Student: The target is a Lar family restriction alleviation protein from Alcaligenaceae.

Target sequence: MADLKTCPFCGCPAFIIPVARDWWSLRADHHEECIFPEDHRIDVPQTPEQLDLLIRDWNRRATTDNKEQ

Starting antibody Fv: VH: EVQLVESGGGLVQPGGSLRLSCAASGFTFSKSVMHWVRQAPGKGLEWVASIITFNGNAYYADSVKGRFTISADTSKNTAYLQMNSLRAEDTAVYYCARYGLHYSYGYTLTLTYWGQGTLVTVSS VL: DIQMTQSPSSLSASVGDRVTITCRASQDILPWLAWYQQKPGKAPKLLIYSADNLESGVPSRFSGSRSGTDFTLTISSLQPEDFATYYCQQHPSFTPEATFGQGTKVEIK

Computed backbone of the complex, before any changes:
């Protein structure tokens, strides 16, 4: 599994698990003050392409440093 | 009912400073991502800055980095935009906005809630 | 960074016409795209989230769809109150920034 960055809003660790026969589910142990609720999850079809896109999208950060460029 | 009310806009000379406020109600402010989005006359929407209210982490568009500071005071349910070294191109209506949470194939964030906007004019 | 390219930049149409506006992402963004309507002098209003889900209170003549990186907003029968500028916005669930397409102005003939 490629390295997942922490949640961009609360900094918690994230992980991807297989769920049901044919889905990937990204989950995280969100801090109680996070904008995402405890049951936050992102489910995509269980294909290599969808897994790569999920990881890429989760790891994408708005301008990795919003301080002076 | 979610309400966002901007204030603090006005006329200011180039190089000047102005502080915008966004008074918020109807939601848990400490669990929010708050935004400033501006719109120059006759132009499109431009994201300016965002803040994660519970930890104060802030994010800025390249056009305003080093000049603008977003902040939040959770005891007052208010977000702020401190604008320094203002330029003519900063002339715009400034909207306060908040992410709303929607579920479809997973939780997603959209700019569901907007204030009415406050006009900032930077002119000699 | 993901770039959103909106087309057309403007259009004119008659009441009752079917209007289609497109937004193309520079890379795959899954279905995470929102559409906003903005009338002159007003704040933007969310119409559609996650490509094809109508926000509460939005008339059913509005719909959204996705084909790969191409996203479409359709107004099935244009009404006079639909004169507005429409913006797409990529909203990945995971970033604090909120960037927009350049907008499409819809003028009623």
């Amino acid at each position: 599994m490629a390295d997942l960055k922490t949640c961009p809003f609360c900094g918690c660790p994230a992980f991807i698990i297989p769920v049901a026969r044919d889905w990937w589910s990204l989950r995280a142990d969100h801090h109680e003050e996070c904008i995402f609720p405890e049951d936050h999850r992102i489910d995509v079809p269980q294909t290599p392409e969808q897994l790569d896109l999920l990881i890429r999208d989760w790891n994408r950060r708005a301008t990795t440093d919003n301080k002076e460029q | 009912e979610v309400q966002l009310v901007e204030s603090g806009g006005g006329l200011v000379q180039p190089g000047g400073s102005l502080r915008l406020s966004c008074a918020a109600s109807g939601f848990t402010f400490s669990k929010s991502v708050m935004h400033w989005v501006r719109q120059a006359p006759g132009k499109g929407l431009e994201w300016v800055a965002s803040i994660i209210t519970f930890n104060g982490n802030a994010y800025y568009a390249d056009s305003v980095k080093g000049r603008f500071t977003i902040s939040a005071d959770t005891s007052k349910n208010t977000a702020y935009l401190q604008m320094n070294s203002l330029r003519a191109e900063d002339t715009a209506v400034y909207y306060c906005a908040r992410y709303g949470l929607h579920y479809s194939y997973g939780y997603t964030l959209t700019l569901t809630y907007w204030g009415q906007g406050t006009l900032v004019t930077v002119s000699s | 960074d993901i770039q959103m390219t909106q087309s057309p930049s403007s259009l004119s149409a008659s009441v009752g016409d079917r209007v289609t506006i497109t937004c193309r992402a520079s890379q795959d963004i899954l279905p995470w795209l929102a559409w906003y309507q903005q009338k002159p002098g007003k704040a933007p209003k969310l119409l559609i989230y996650s490509a094809d889900n109508l926000e509460s209170g939005v008339p059913s003549r509005f719909s959204g769809s996705r084909s790969g990186t191409d996203f479409t907003l359709t107004i099935s029968s244009l009404q006079p109150e639909d004169f507005a500028t429409y913006y797409c916005q990529q909203h990945p669930s995971f970033t604090p920034e909120a960037t927009f397409g350049q907008g499409t102005k819809v003028e009623i003939k």

Tutor: Every structure and binding outcome here is a computed prediction, not a measurement.

Student: I number each chain sequentially, with H: for heavy, L: for light and no prefix for the target. Trial 1 makes H:I52→V and H:G106→N. H:I52 rests against F9, while H:G106 only grazes R41 and I42. What happens?

Tutor: Predicted affinity rises, and this design becomes the parent for further substitutions. H:V52 still meets F9, while H:N106 lies against I42 and hydrogen bonds to the D43 backbone. Elsewhere, H:Y59 bonds to the P8 backbone, H:Y99 reaches F9 and L:Q27 bonds to R56. The asparagine plausibly anchors its loop to the target's strand, though this trial cannot separate the substitutions.

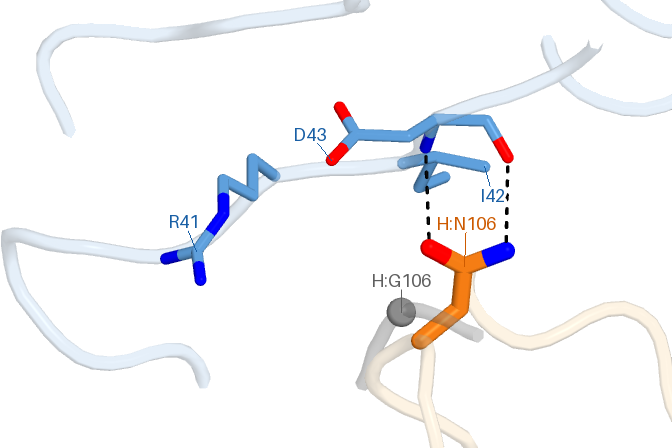
H:G106→N beside R41, I42 and D43, with the old side chain gray, the new one orange and target residues blue. In every panel, a dashed line is a polar contact in that particular model; the text counts only contacts that most of the models share.

Student: Trial 2 is H:T110→I, at a position with no lasting target contact. Does it matter?

Tutor: It is predicted to diminish binding, so the parent stays. The model cannot place the variant reliably, leaving no contacts to explain the loss.

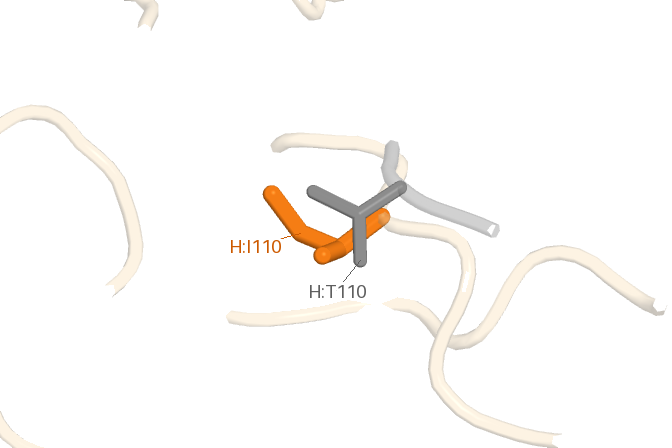
H:T110→I, with no target residue near enough to draw.

Student: Trial 3 makes L:T95→V. The threonine just brushes P8, F9, R60, R61 and A62. How does valine fare?

Tutor: It outperforms the parent in silico and is kept. L:V95 settles against R61, and neighboring L:F94 gains contact with P8. Exchanging a hydroxyl for a methyl preserves the branched shape and probably suits the nonpolar stretch of the arginine side chain.

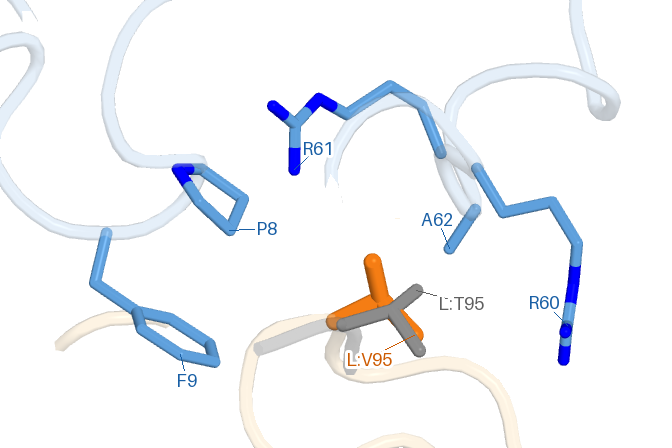
L:T95→V among P8, F9, R60, R61 and A62.

Student: Trial 4 pairs H:Y59→T with H:Y107→F. H:Y59 bonds to the P8 backbone; H:Y107 touches P37, D39 and H40 and hydrogen bonds to D39. What follows?

Tutor: The predicted effect is positive, and both carry forward. Those hydrogen bonds disappear, but H:T59 meets A62, and H:F107 keeps the tyrosine's neighbors while adding R41. This target loop may need the ring more than its hydroxyl, although either substitution could supply the gain.

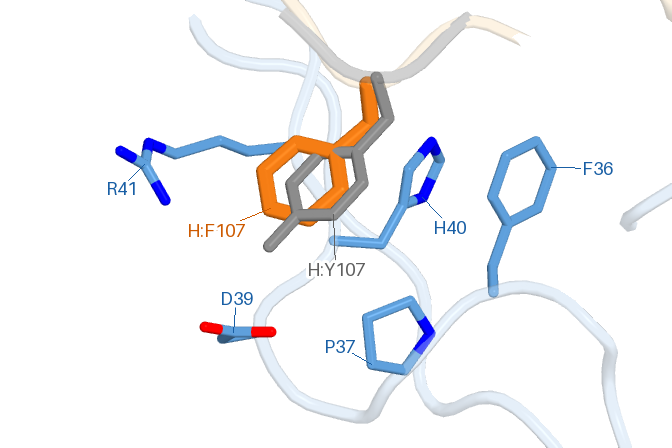
H:Y107→F with F36, P37, D39, H40 and R41.

Student: What about H:S30→R and L:L30→F in trial 5? The serine hydrogen bonds to E33, and the leucine lies against L53 and D57.

Tutor: Predicted affinity is about level, so neither is kept. H:R30 forms a salt bridge with E33, and L:F30 adds V44 and L54 to its contacts. The cost of immobilizing larger side chains may offset the extra interactions, or the substitutions may cancel.

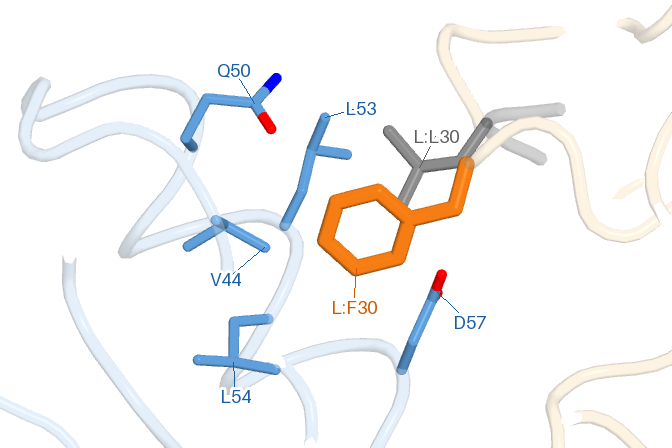
L:L30→F near V44, Q50, L53, L54 and D57.

Student: Trial 6 makes H:F107→W and H:L109→F. H:F107 contacts P37, D39, H40 and R41, while H:L109 sits against F9, I35 and F36. What is the result?

Tutor: The variant is far less likely to bind, by the model, and is dropped. No reliable arrangement emerges. Both side chains grow, so crowding is possible, but there are no contacts to confirm it.

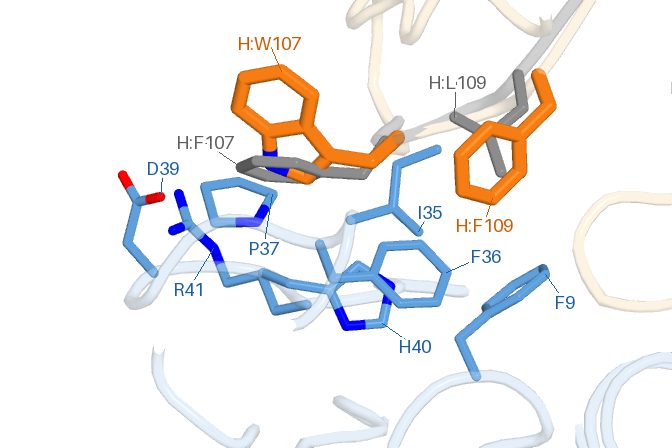
H:F107→W and H:L109→F with F9, I35, F36, P37, D39, H40 and R41.

Student: Trial 7 is L:W32→N, where the tryptophan touches I42. How does it compare?

Tutor: It is predicted to boost binding and becomes the parent. L:N32 has no steady target contact. L:F94 gains F9 but loses I42 and D57, and H:T59 leaves A62. Removing the bulky ring may let L:F94 settle differently, though the contacts do not clearly explain the gain.

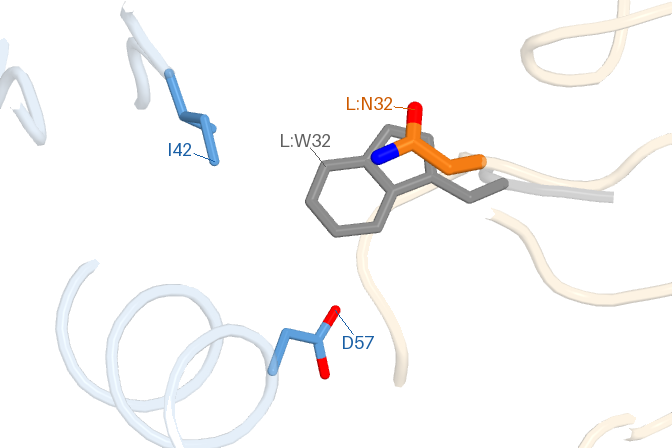
L:W32→N with I42 and D57.

Student: Trial 8 combines H:V33→F and L:F94→L. The valine meets F9 and I35; the phenylalanine meets P8, F9, W58 and R61. What does the model give?

Tutor: Predicted affinity falls sharply, and the parent stands. With no dependable structure, I can only suggest that phenylalanine overfills the valine's space, or that leucine leaves a gap where the ring sits.

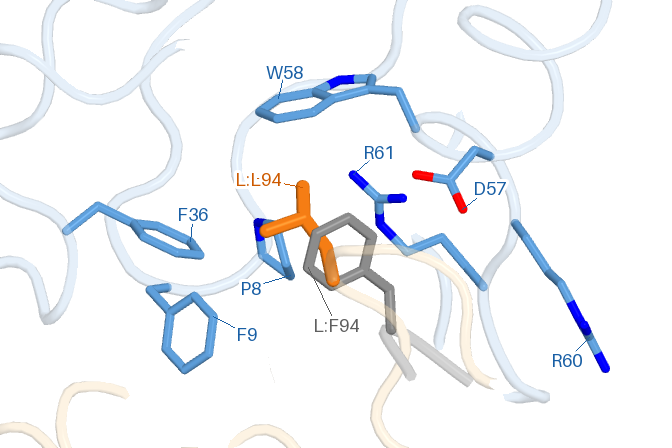
L:F94→L among P8, F9, F36, D57, W58, R60 and R61.

Student: Trial 9 tries H:N106→F. The asparagine touches I42 and bonds to the D43 backbone. What changes?

Tutor: The variant underperforms in silico and is set aside. H:F106 still touches I42, but its side chain cannot make the hydrogen bond. This single substitution suggests that polar pairing with the strand matters more than added hydrophobic surface.

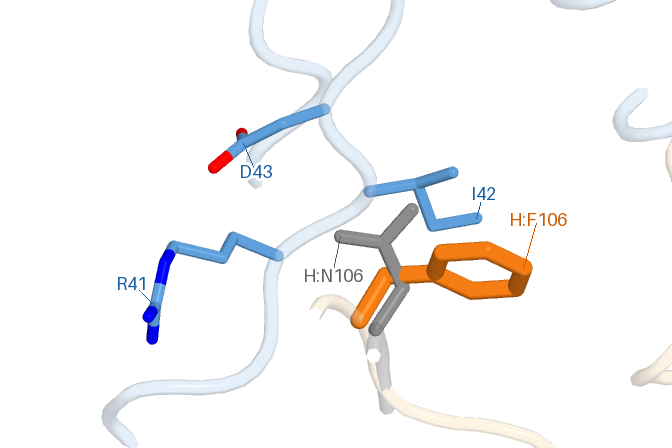
H:N106→F beside R41, I42 and D43.

Student: Trial 10 makes H:F54→Y and L:L30→P. H:F54 lies against C10, H31 and E33. L:L30 touches L53, L54 and D57, and its backbone bonds to D57. How do these fare?

Tutor: The predicted effect is strongly negative, so both are discarded. H:Y54 keeps the ring's contacts and adds a bond to the C10 backbone. L:P30 touches only D57 and loses the hydrogen bond, while L:I2 leaves R60 and L:F94 leaves F9. Proline, lacking a backbone amide hydrogen, is a plausible cause, but the tyrosine is not cleared.

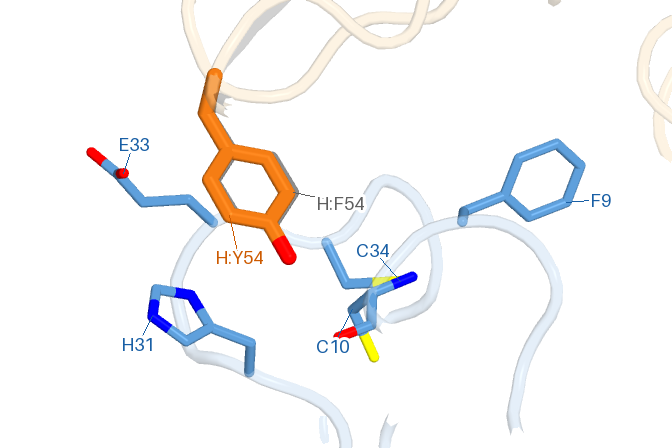
H:F54→Y with F9, C10, H31, E33 and C34.

Student: Trial 11 returns to two starting residues with H:N106→G and H:F107→Y. In the parent, H:N106 engages I42 and the D43 backbone, and H:F107 meets P37, D39, H40 and R41. What happens?

Tutor: Predicted affinity falls, leaving the parent in place. The glycine backbone bonds to H40, but the strand contacts vanish, and H:Y107 touches only P37 and H40. The lost strand anchor probably contributes, consistent with trial 9.

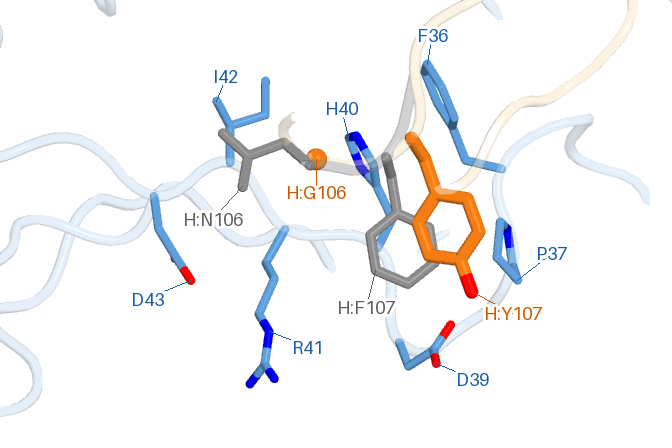
H:F107→Y and H:N106→G with F36, P37 and D39 through D43.

Student: Trial 12 brings H:F54→N and L:D28→K. H:F54 contacts C10, H31 and E33; L:D28 touches L53 and bonds through its backbone to R56. What is the outcome?

Tutor: The pair is predicted to diminish binding greatly and is not kept. H:N54 bonds to the backbones of F9 and E33 but gives up C10 and H31. L:K28 retains the old contacts and adds a salt bridge to E49. The new polar interactions may fail to repay the lost aromatic packing.

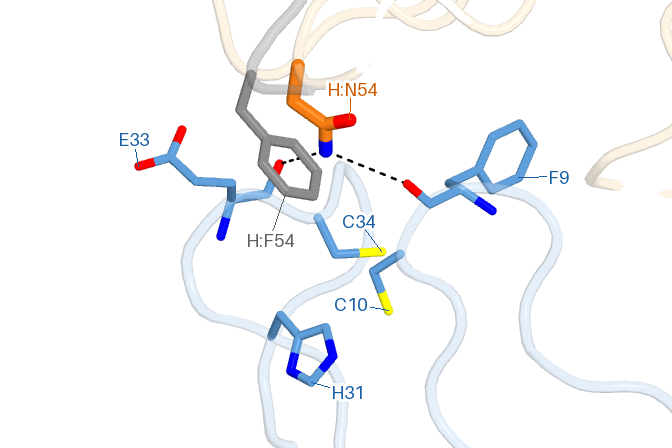
H:F54→N with F9, C10, H31, E33 and C34.

Student: And trial 13, H:F54→L with L:P96→Y? H:F54 has the same partners, and the proline has no stable target contact.

Tutor: It underperforms by a wide margin in silico, so the parent remains. H:L54 holds C10 and E33 but loses H31. L:Y96 bonds to the P8 backbone and touches F9, while H:V33 loses I35 and H:Y99 loses both F9 and I35. The new tyrosine may displace the heavy chain from this hydrophobic patch, and the missing ring at H:54 may also hurt.

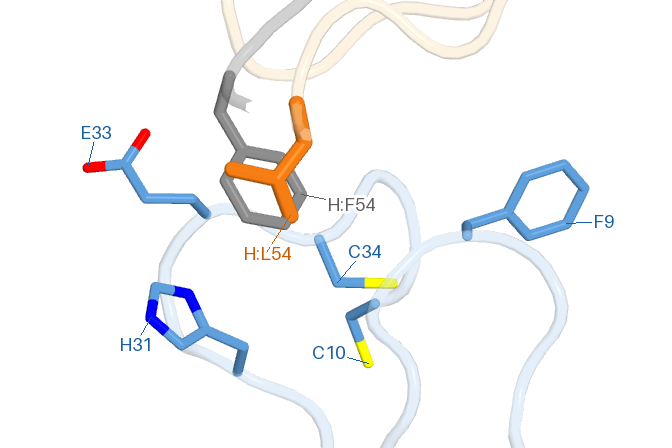
H:F54→L with F9, C10, H31, E33 and C34.

Student: Trial 14 makes H:Y105→S and L:D28→Y. H:Y105 scarcely reaches D43, while L:D28 touches L53 and its backbone bonds to R56. What follows?

Tutor: This design is more likely to bind, by the model, and becomes the parent. H:S105 makes no steady contact, L:Y28 keeps the aspartate's interactions, and L:L30 loses L54. Tyrosine may suit nonpolar L53 better than a carboxylate does, but the contacts do not reveal which substitution helps.

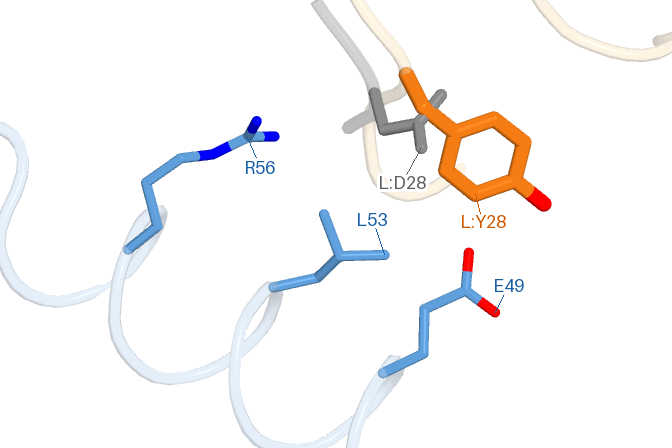
L:D28→Y near E49, L53 and R56.

Student: Trial 15 is H:K31→R. The lysine bonds to the E32 backbone and rests against E33. How does arginine compare?

Tutor: The predicted effect is roughly neutral, and lysine stays. H:R31 preserves both interactions and adds a bond to the C34 backbone. That bond may merely replace one with water, bringing little net benefit.

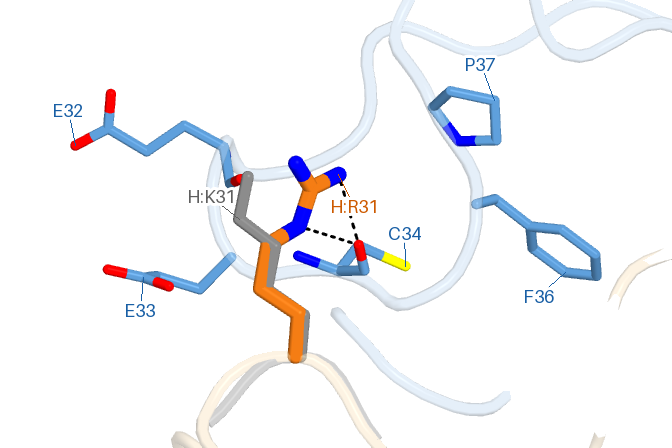
H:K31→R with E32, E33, C34, F36 and P37.

Student: Trial 16 pairs H:V52→N with H:Y99→F. Both old residues touch F9, and H:Y99 also meets I35. What is predicted?

Tutor: Predicted affinity falls steeply, and neither is retained. The model finds no trustworthy complex. A polar amide may be unwelcome against F9, or the tyrosine hydroxyl may support the antibody's own structure; both ideas are conjecture.

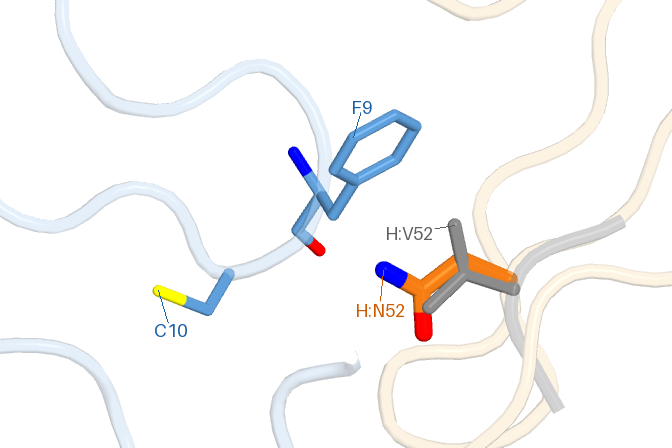
H:V52→N near F9 and C10, with the variant laid onto the earlier design's pose.

Student: Trial 17 makes H:S30→D and H:N106→D. H:S30 bonds to E33, while H:N106 touches I42 and D43 and bonds to the latter's backbone. How does it turn out?

Tutor: The predicted effect is heavily negative, so the parent is unchanged. H:D30 sits near E33 and H:D106 near D43, with both hydrogen bonds gone. Repulsion between negative charges is a likely reason, though each site's share is unknown.

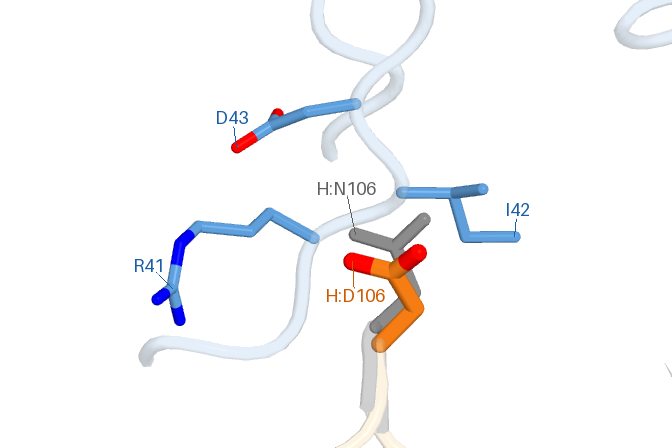
H:N106→D beside R41, I42 and D43.

Student: Which design is best overall?

Tutor: The one from trial 14, which far outperforms the start in silico. It carries H:I52→V, H:Y59→T, H:Y105→S, H:G106→N, H:Y107→F, L:D28→Y, L:W32→N and L:T95→V.

Final sequence: VH: EVQLVESGGGLVQPGGSLRLSCAASGFTFSKSVMHWVRQAPGKGLEWVASIVTFNGNATYADSVKGRFTISADTSKNTAYLQMNSLRAEDTAVYYCARYGLHYSSNFTLTLTYWGQGTLVTVSS VL: DIQMTQSPSSLSASVGDRVTITCRASQYILPNLAWYQQKPGKAPKLLIYSADNLESGVPSRFSGSRSGTDFTLTISSLQPEDFATYYCQQHPSFVPEATFGQGTKVEIK

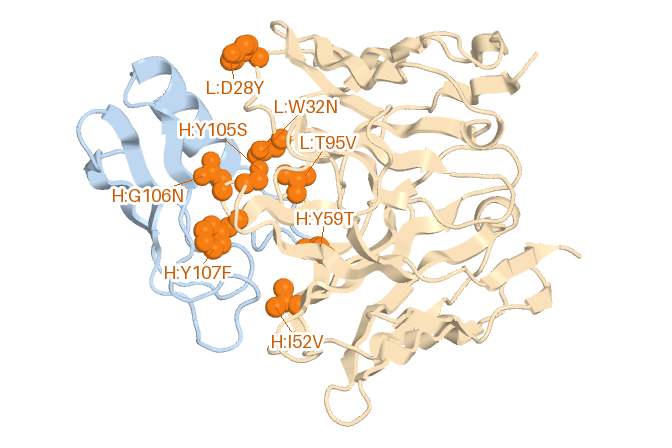
The final complex, with the target pale blue, the binder pale orange and side chains that differ from the start as orange spheres.

Student: What does this target want from a binder?

Tutor: The predictions favor closely fitted hydrophobic cover over F9, I35 and F36, supplied by aliphatic H:V33, H:V52 and H:L109 and aromatic H:Y99 and L:F94. They favor designs with phenylalanine at H:54, against C10 and H31, and at H:107, against P37 and H40, although these positions change only in paired substitutions.

Single substitutions give clearer support for asparagine at H:106, bonding to the D43 backbone, valine at L:95, beside R60 and R61, and asparagine over tryptophan at L:32. Around this core, H:S30 and H:K31 offer hydrogen bonds to E33 and E32, while L:Y28 and L:L30 cover L53 on the helix.

The predictions disfavor designs that put acids beside E33 and D43, enlarge H:V33 or H:L109, make H:52 polar, or place proline at L:30, again on paired evidence. Isoleucine at H:110 is disfavored even though the threonine it replaces has no steady target contact. Extra hydrogen bonds and salt bridges do not reliably raise predicted affinity, especially when existing packing is lost.